Minibinder design against a Knr4/Smi1-like domain-containing protein

The target is a Knr4/Smi1-like domain-containing protein from Streptomycetaceae.

Target sequence: MTYTHDQRPTEATLDFLRSAFPPEWRESALGPEAVAEWERENGVVLPEPYRTFVAEISNGSGLGPAGDGGLQPLGRLPDTWPDLGSRQPGEPFPLEAAWPWEDDEGVDAEDPRIDAAFTKGSVVLGSEDGQSFWLLLTSGPRRGEVWMIADVGAIPVPGDDAWGFEEWVRRWHTGNDWWD

Starting binder sequence: LDITSYLKFAFKALEYYILNAPNFSLDNPIDKEAMESFLLIKQYLKGAKFTKEEKEELAKKSRKILKEVYK

Predicted complex (target, then binder):
Amino acid sequence: MTYTHDQRPTEATLDFLRSAFPPEWRESALGPEAVAEWERENGVVLPEPYRTFVAEISNGSGLGPAGDGGLQPLGRLPDTWPDLGSRQPGEPFPLEAAWPWEDDEGVDAEDPRIDAAFTKGSVVLGSEDGQSFWLLLTSGPRRGEVWMIADVGAIPVPGDDAWGFEEWVRRWHTGNDWWD
Amino acid sequence: LDITSYLKFAFKALEYYILNAPNFSLDNPIDKEAMESFLLIKQYLKGAKFTKEEKEELAKKSRKILKEVYK
Repeated sequence: MTYTHDQRPTEATLDFLRSAFPPEWRESALGPEAVAEWERENGVVLPEPYRTFVAEISNGSGLGPAGDGGLQPLGRLPDTWPDLGSRQPGEPFPLEAAWPWEDDEGVDAEDPRIDAAFTKGSVVLGSEDGQSFWLLLTSGPRRGEVWMIADVGAIPVPGDDAWGFEEWVRRWHTGNDWWD
Repeated sequence: LDITSYLKFAFKALEYYILNAPNFSLDNPIDKEAMESFLLIKQYLKGAKFTKEEKEELAKKSRKILKEVYK
């Protein structure tokens, strides 16, 4: 079964997301017009179900899988995000495979793919602990997946299929945290 | 990256390797070590008490394993 990030989520998915983020933990949803404007300005179409989540349910939250302050509002960066200049969500995310680059002896710390993995082809969902961050891939061959990134590497959230926003939330919500 | 933050990253990288390696087998010594480190980090993240020295040794071992399995 191929999961698609281009169609409105099922009502079952939306009901789950509403249950995971109760009203007292929601921020004002952006609405579909503000989401479309953000997408136009950034040259992307946000992957579902994240697109509908921020448009109709909540734009950011103090709750969620991201351990340090919950979910960021669309386009906002955690306070501890490294100063790497402009972000380009419309440029392809440069990695197609997990890469703990710190442990790759042939890699220079200034390898341009490392900075590109931080700045291209994603939005930042939040911070785990101020030092590692959760990305939703917006452009490139693995669009729709959630990845963890830190100064030591970038790793997709594991799963049988391409993992996305819903599965990242579900693992946290049903298990306790993303590592259960 | 402090040691707890590194261990969260290493846990994710080990989990990804274990779930996605095409010939993963506990008969392979490096795969066995990967599973053992994964399980120890999981215990730590779930609240088990580790000394600073134990955390440092676990991180060192995890780096060695990740270097081998992701090369």

All structures here are predicted, and every outcome comes from scoring those modelled interfaces rather than from measuring binding.

Trial 1 makes the replacement Glu15→Tyr in the binder's first helix, and the result is far inferior to the starting design by the score. Glu15 lies against the target's Pro158 and forms a salt bridge with its Arg171. Tyrosine keeps Pro158 and reaches Trp178, but has no charge to pair with the arginine. The binder's Lys8, Tyr16 and Leu19 also lose packing contacts, so the ring may disturb how the helix sits. The starting design remains the baseline.

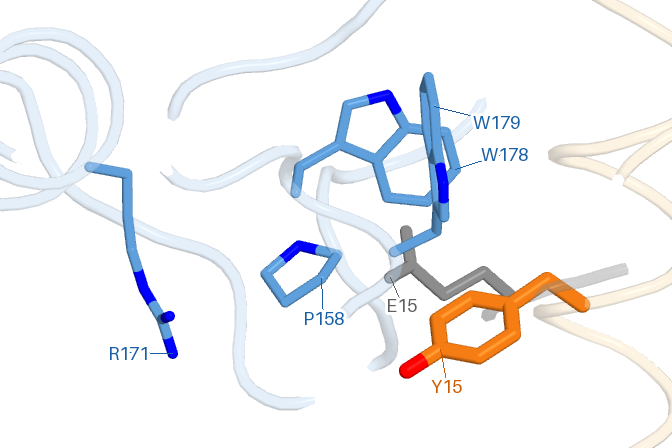
Glu15→Tyr, with the old side chain in gray, the new one in orange, and the target's Pro158, Arg171, Trp178 and Trp179 in blue. These views use one predicted model apiece and draw its polar contacts as dashes; the text counts only contacts that most of the models share.

Trial 2, Leu66→Ala in the third helix, is inferior by the score and is not kept. Both side chains only graze the target's Asp103, so direct contact does not explain the drop. Elsewhere, the binder's Asn20 gains a hydrogen bond to the backbone of the target's Asp160, while binder Tyr70 loses its contact with target Ala98. The larger leucine may help hold this helix in position.

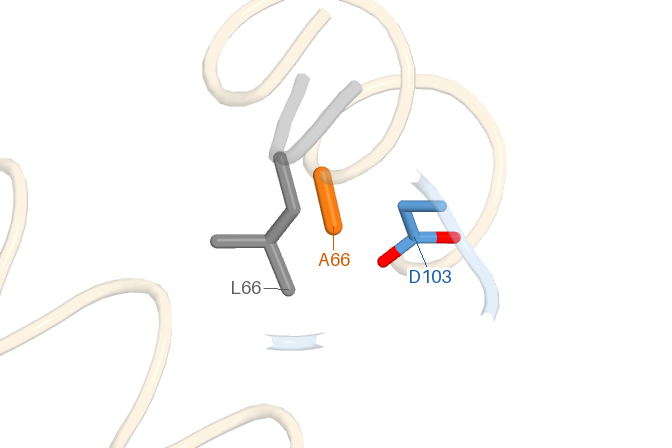
Leu66→Ala beside the target's Asp103.

In trial 3, Glu15→Val gives a design inferior to the baseline. Valine touches the target's Pro158, Trp178 and Trp179, but the salt bridge to Arg171 is gone. The binder's Lys12 picks up target Trp134, while its Lys8 and Leu45 lose Trp178 and Trp179, respectively. The new nonpolar contacts apparently do not make up for these losses, and glutamate stays.

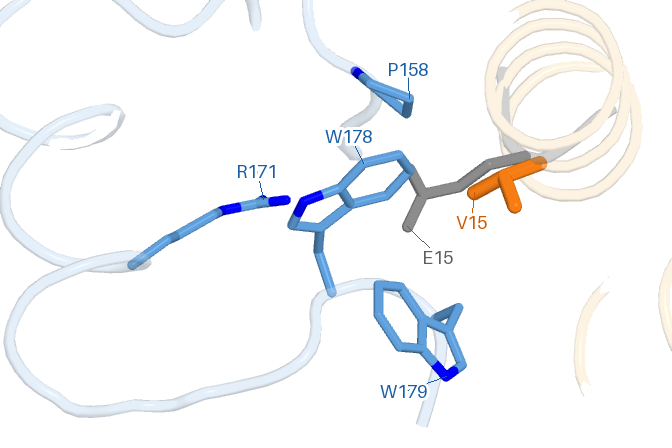
Glu15→Val with the target's Pro158, Arg171, Trp178 and Trp179.

Trial 4 tests Glu15→Arg, which the score rates far inferior. The new arginine forms a hydrogen bond to the backbone of the target's Trp178, but gives up both the Pro158 packing and the Arg171 salt bridge. A positive side chain is probably a poor neighbour for the target's own arginine, and the replacement is discarded.

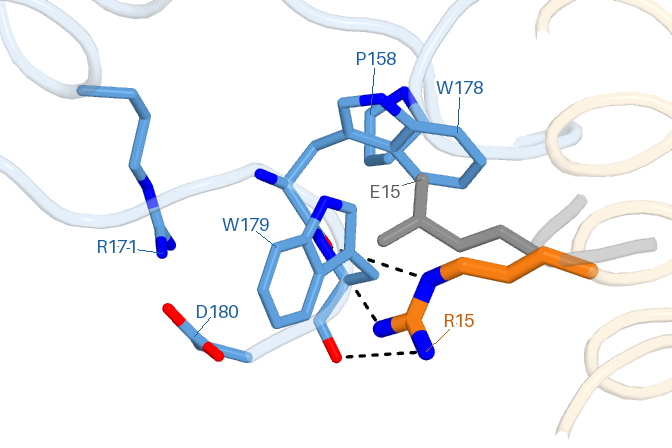
Glu15→Arg with the target's Pro158, Arg171, Trp178, Trp179 and Asp180.

With Phe9→Ser in the first helix, trial 5 is far inferior by the score. In the baseline, the phenylalanine ring rests on a nonpolar patch made by the target's Pro100, Val152, Gly153 and Ile155. The variant cannot be placed on the target with confidence, so its contacts are unknown. A small polar serine could cover little of that patch, which suggests that Phe9 anchors the helix. It is retained.

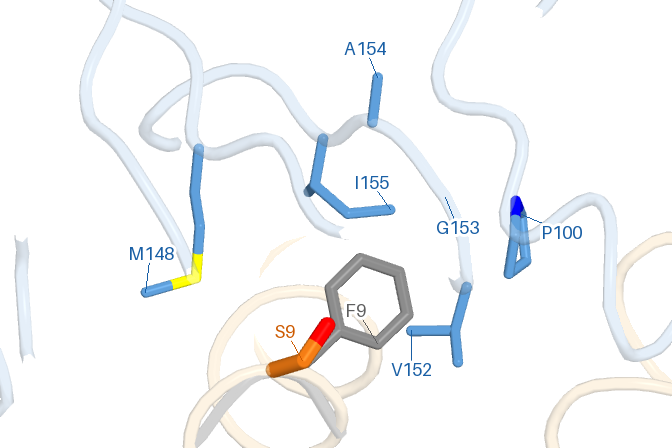
Phe9→Ser, with the variant laid onto the earlier design's pose, near the target's Pro100, Met148, Val152, Gly153, Ala154 and Ile155.

Trial 6 introduces Glu15→Trp and comes out far inferior to the baseline. Tryptophan lies against the target's Trp179, keeping neither Pro158 nor Arg171. Tyrosine, valine, arginine and tryptophan all remove the same salt bridge, which is the likeliest shared cause of their poorer scores. Valine costs least, perhaps because it is small and uncharged. Glu15 stays in place.

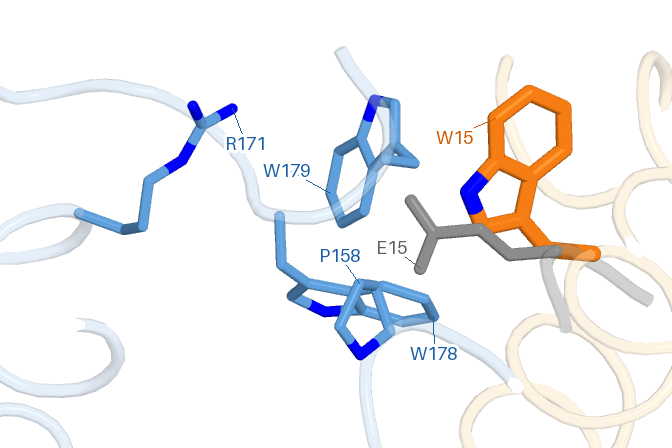
Glu15→Trp with the target's Pro158, Arg171, Trp178 and Trp179.

Trial 7 makes Leu1→Met in the loop at the binder's N-terminus, and this design is superior by the score. Leucine and methionine both touch the target's Gln131, Ala150 and Val152, so the contacts do not account for the gain. The unbranched, more flexible methionine may simply fit the same surface better. The Met1 design becomes the baseline.

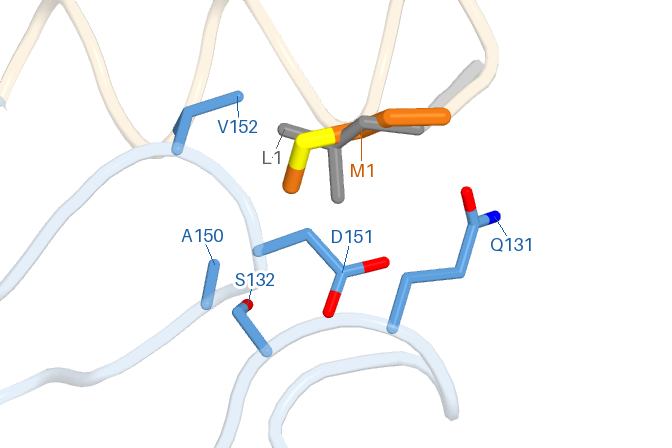
Leu1→Met with the target's Gln131, Ser132, Ala150, Asp151 and Val152.

In trial 8, Lys12→Leu in the first helix proves superior to the Met1 baseline. In that baseline the lysine packs only against the target's Met148, whereas leucine meets Trp134, Met148, Ile155, Trp178 and Trp179. The binder's Lys8 also gains target Trp179, and its Phe9 gains Met148. This aromatic and aliphatic pocket plausibly suits leucine better than a charged group, which is costly to shield from water. The change also removes a positive charge that lies near the target's Arg171 in the starting model. The baseline now carries Leu1→Met/Lys12→Leu.

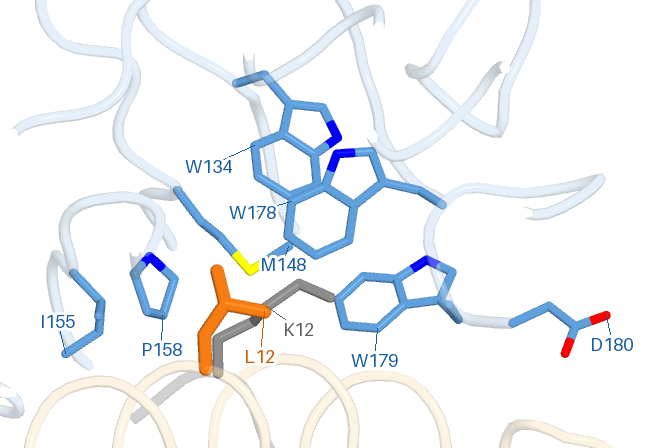
Lys12→Leu with the target's Trp134, Met148, Ile155, Pro158, Trp178, Trp179 and Asp180.

Trial 9, Asp2→Ser in the N-terminal loop, scores about level with the baseline. Aspartate forms hydrogen bonds to the target's Gln131 through both its backbone and its side chain, and serine keeps only the backbone one. The side-chain bond therefore seems to add little, perhaps because water can take its place. With nothing gained, Asp2 stays.

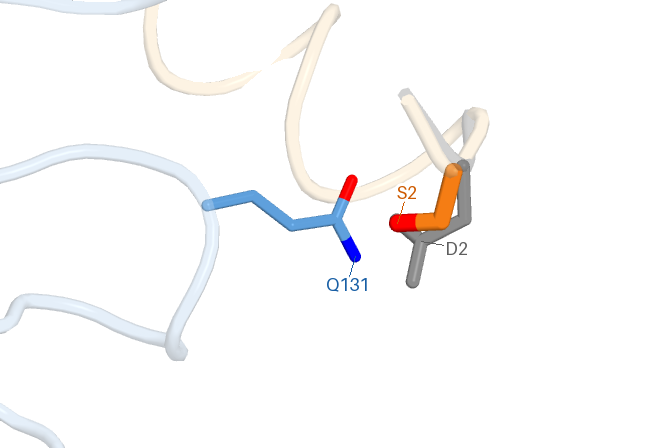
Asp2→Ser beside the target's Gln131.

Trial 10 tries Ala13→Trp in the first helix, and by the score it is far inferior. Alanine touches only the target's Ile155. Tryptophan spreads over Pro100, Val152, Gly153 and Ile155, the patch already used by the binder's Phe9, which loses Pro100 and shifts toward the target's Ser132 and Ile149. Binder Lys8 gains Trp178 but stops packing on Glu128, and binder Ser5 stops packing on Gln131. The large ring appears to crowd a well-placed neighbour and unsettle the helix, so alanine is kept.

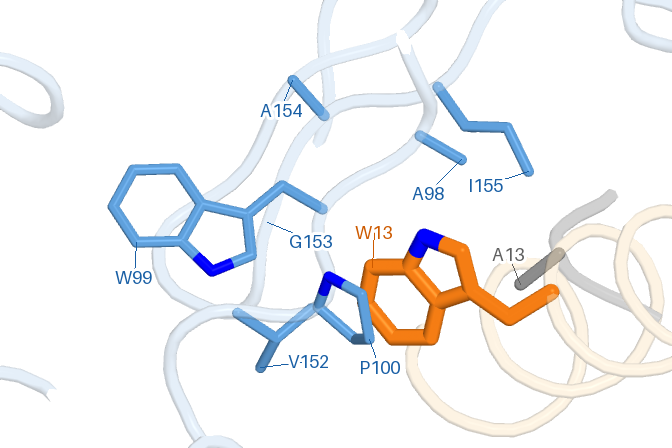
Ala13→Trp with the target's Ala98, Trp99, Pro100, Val152, Gly153, Ala154 and Ile155.

For Ala48→Gly, in trial 11, the score is essentially unchanged. The position lies in a binder loop, and neither residue makes lasting contact with the target. Losing a methyl group and adding backbone freedom seems to matter little here. The baseline keeps alanine.

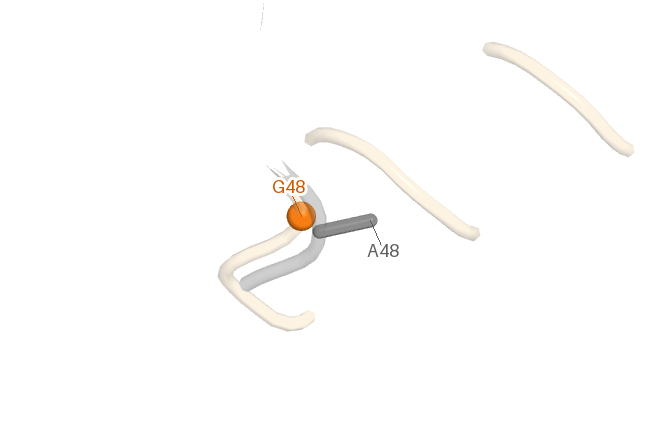
Ala48→Gly, with no target residue close enough to be drawn.

Trial 12 makes Leu66→Met and is on a par with the baseline. Where leucine only brushes the target's Asp103, methionine reaches its Pro100, and the binder's Lys71 gains a contact with target Glu105. Against this, binder Tyr16 loses Ile155, Tyr70 loses Ala98, and Lys67 loses its salt bridge to Glu105. The gains and losses may cancel. Taken with the alanine result, this suggests that the position benefits from a sizeable nonpolar side chain. Leu66 remains.

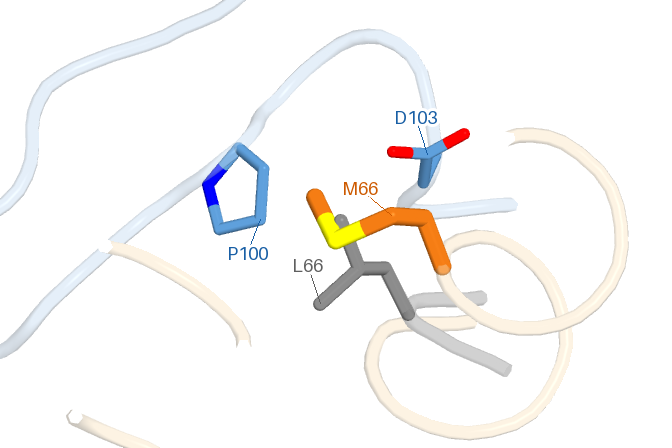
Leu66→Met with the target's Pro100 and Asp103.

In trial 13, Lys67→Asn in the third helix leaves the score about where it was. Lysine lies along the target's Asp103 and Glu105 and forms a salt bridge with the latter, while the shorter, neutral asparagine touches only Asp103. Unlike the bridge made by the binder's Glu15, this one appears dispensable, possibly because it joins a flexible side chain to a loop open to water. The replacement is not adopted.

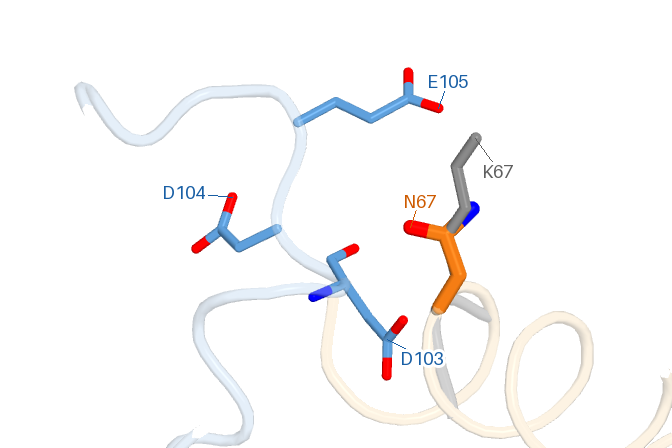
Lys67→Asn with the target's Asp103, Asp104 and Glu105.

Trial 14 tests Asp2→Tyr, which is neither clearly superior nor inferior. The backbone hydrogen bond to the target's Gln131 survives, and the ring packs against that residue in place of aspartate's side-chain bond. The binder's Ser5 also gains a hydrogen bond to Gln131. Aspartate, serine and tyrosine score alike and share the backbone bond, so the side chain seems to matter little. The baseline is unchanged.

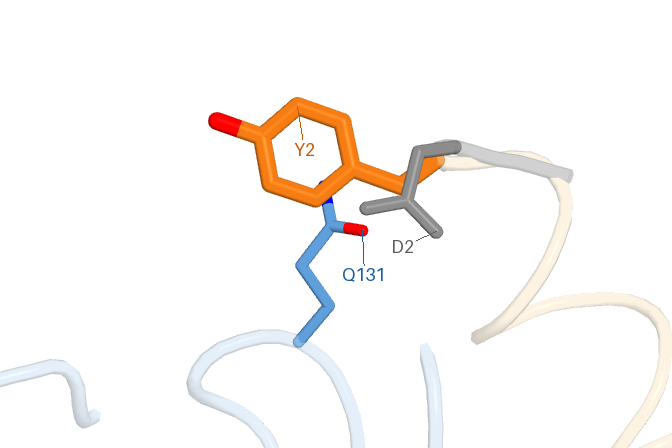
Asp2→Tyr beside the target's Gln131.

Trial 15, Lys8→Phe in the first helix, is far inferior by the score. Lysine packs against the target's Glu128 and Trp179 and forms a salt bridge with Glu128. Phenylalanine loses that bridge and extends to Trp134, Met148 and Trp178, in the pocket occupied by the binder's Leu12. Leu12 in turn loses Trp134 and Ile155 and picks up Val157, binder Phe9 loses Met148, and binder Tyr16 gains contacts with target Gly159 and Asp160. The lost charge pair and the competition for the pocket may both contribute. Lys8 is retained.

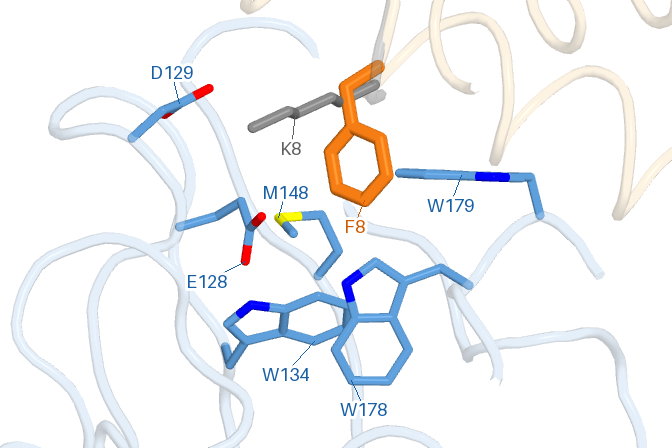
Lys8→Phe with the target's Glu128, Asp129, Trp134, Met148, Trp178 and Trp179.

With Phe11→Met in the first helix, trial 16 roughly matches the baseline's score. Either side chain rests on the target's Trp179, and the binder's Leu12 and Leu19 add contacts with target Pro158 and Gly159, respectively. Nonpolar contact seems to be enough here, without need for an aromatic ring. Phe11 stays.

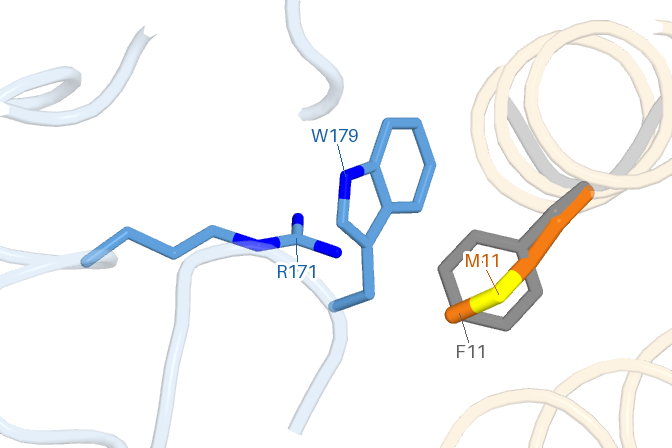
Phe11→Met with the target's Arg171 and Trp179.

The best design overall is the baseline from trial 8, carrying Leu1→Met/Lys12→Leu. It is far superior to the starting design by the score, and its interface is predicted with confidence.

Final binder sequence: MDITSYLKFAFLALEYYILNAPNFSLDNPIDKEAMESFLLIKQYLKGAKFTKEEKEELAKKSRKILKEVYK

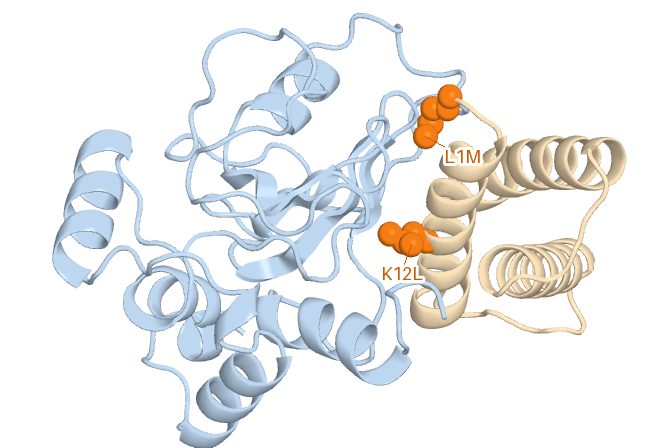
The whole final complex, with the target in pale blue, the binder in pale orange, and the side chains that differ from the start as orange spheres.

The predictions favor a binder whose first helix presents a nonpolar centre flanked by matching charges. At binder position 9 they favor a large nonpolar ring over the target's Pro100, Val152, Gly153 and Ile155. At position 12 they prefer leucine to lysine, among the target's Trp134, Met148, Ile155, Trp178 and Trp179. On either side, binder Lys8 pairs with target Glu128 and binder Glu15 with target Arg171. Position 13 does better small, and methionine is preferred to leucine at position 1, near the target's Ala150 and Val152. The binder's Tyr16, Tyr70 and Arg63 also contact the target in the model, but their importance is untested.

Binder positions 2, 11, 48 and 67 tolerate the replacements tried, and position 66 accepts leucine or methionine but does worse with alanine. The changes to avoid for predicted binding are removing the charge at position 15, swapping Phe9 for a small polar residue, and putting bulky rings at positions 8 or 13. Those rings touch more of the target, yet appear to displace the side chains that already fit it.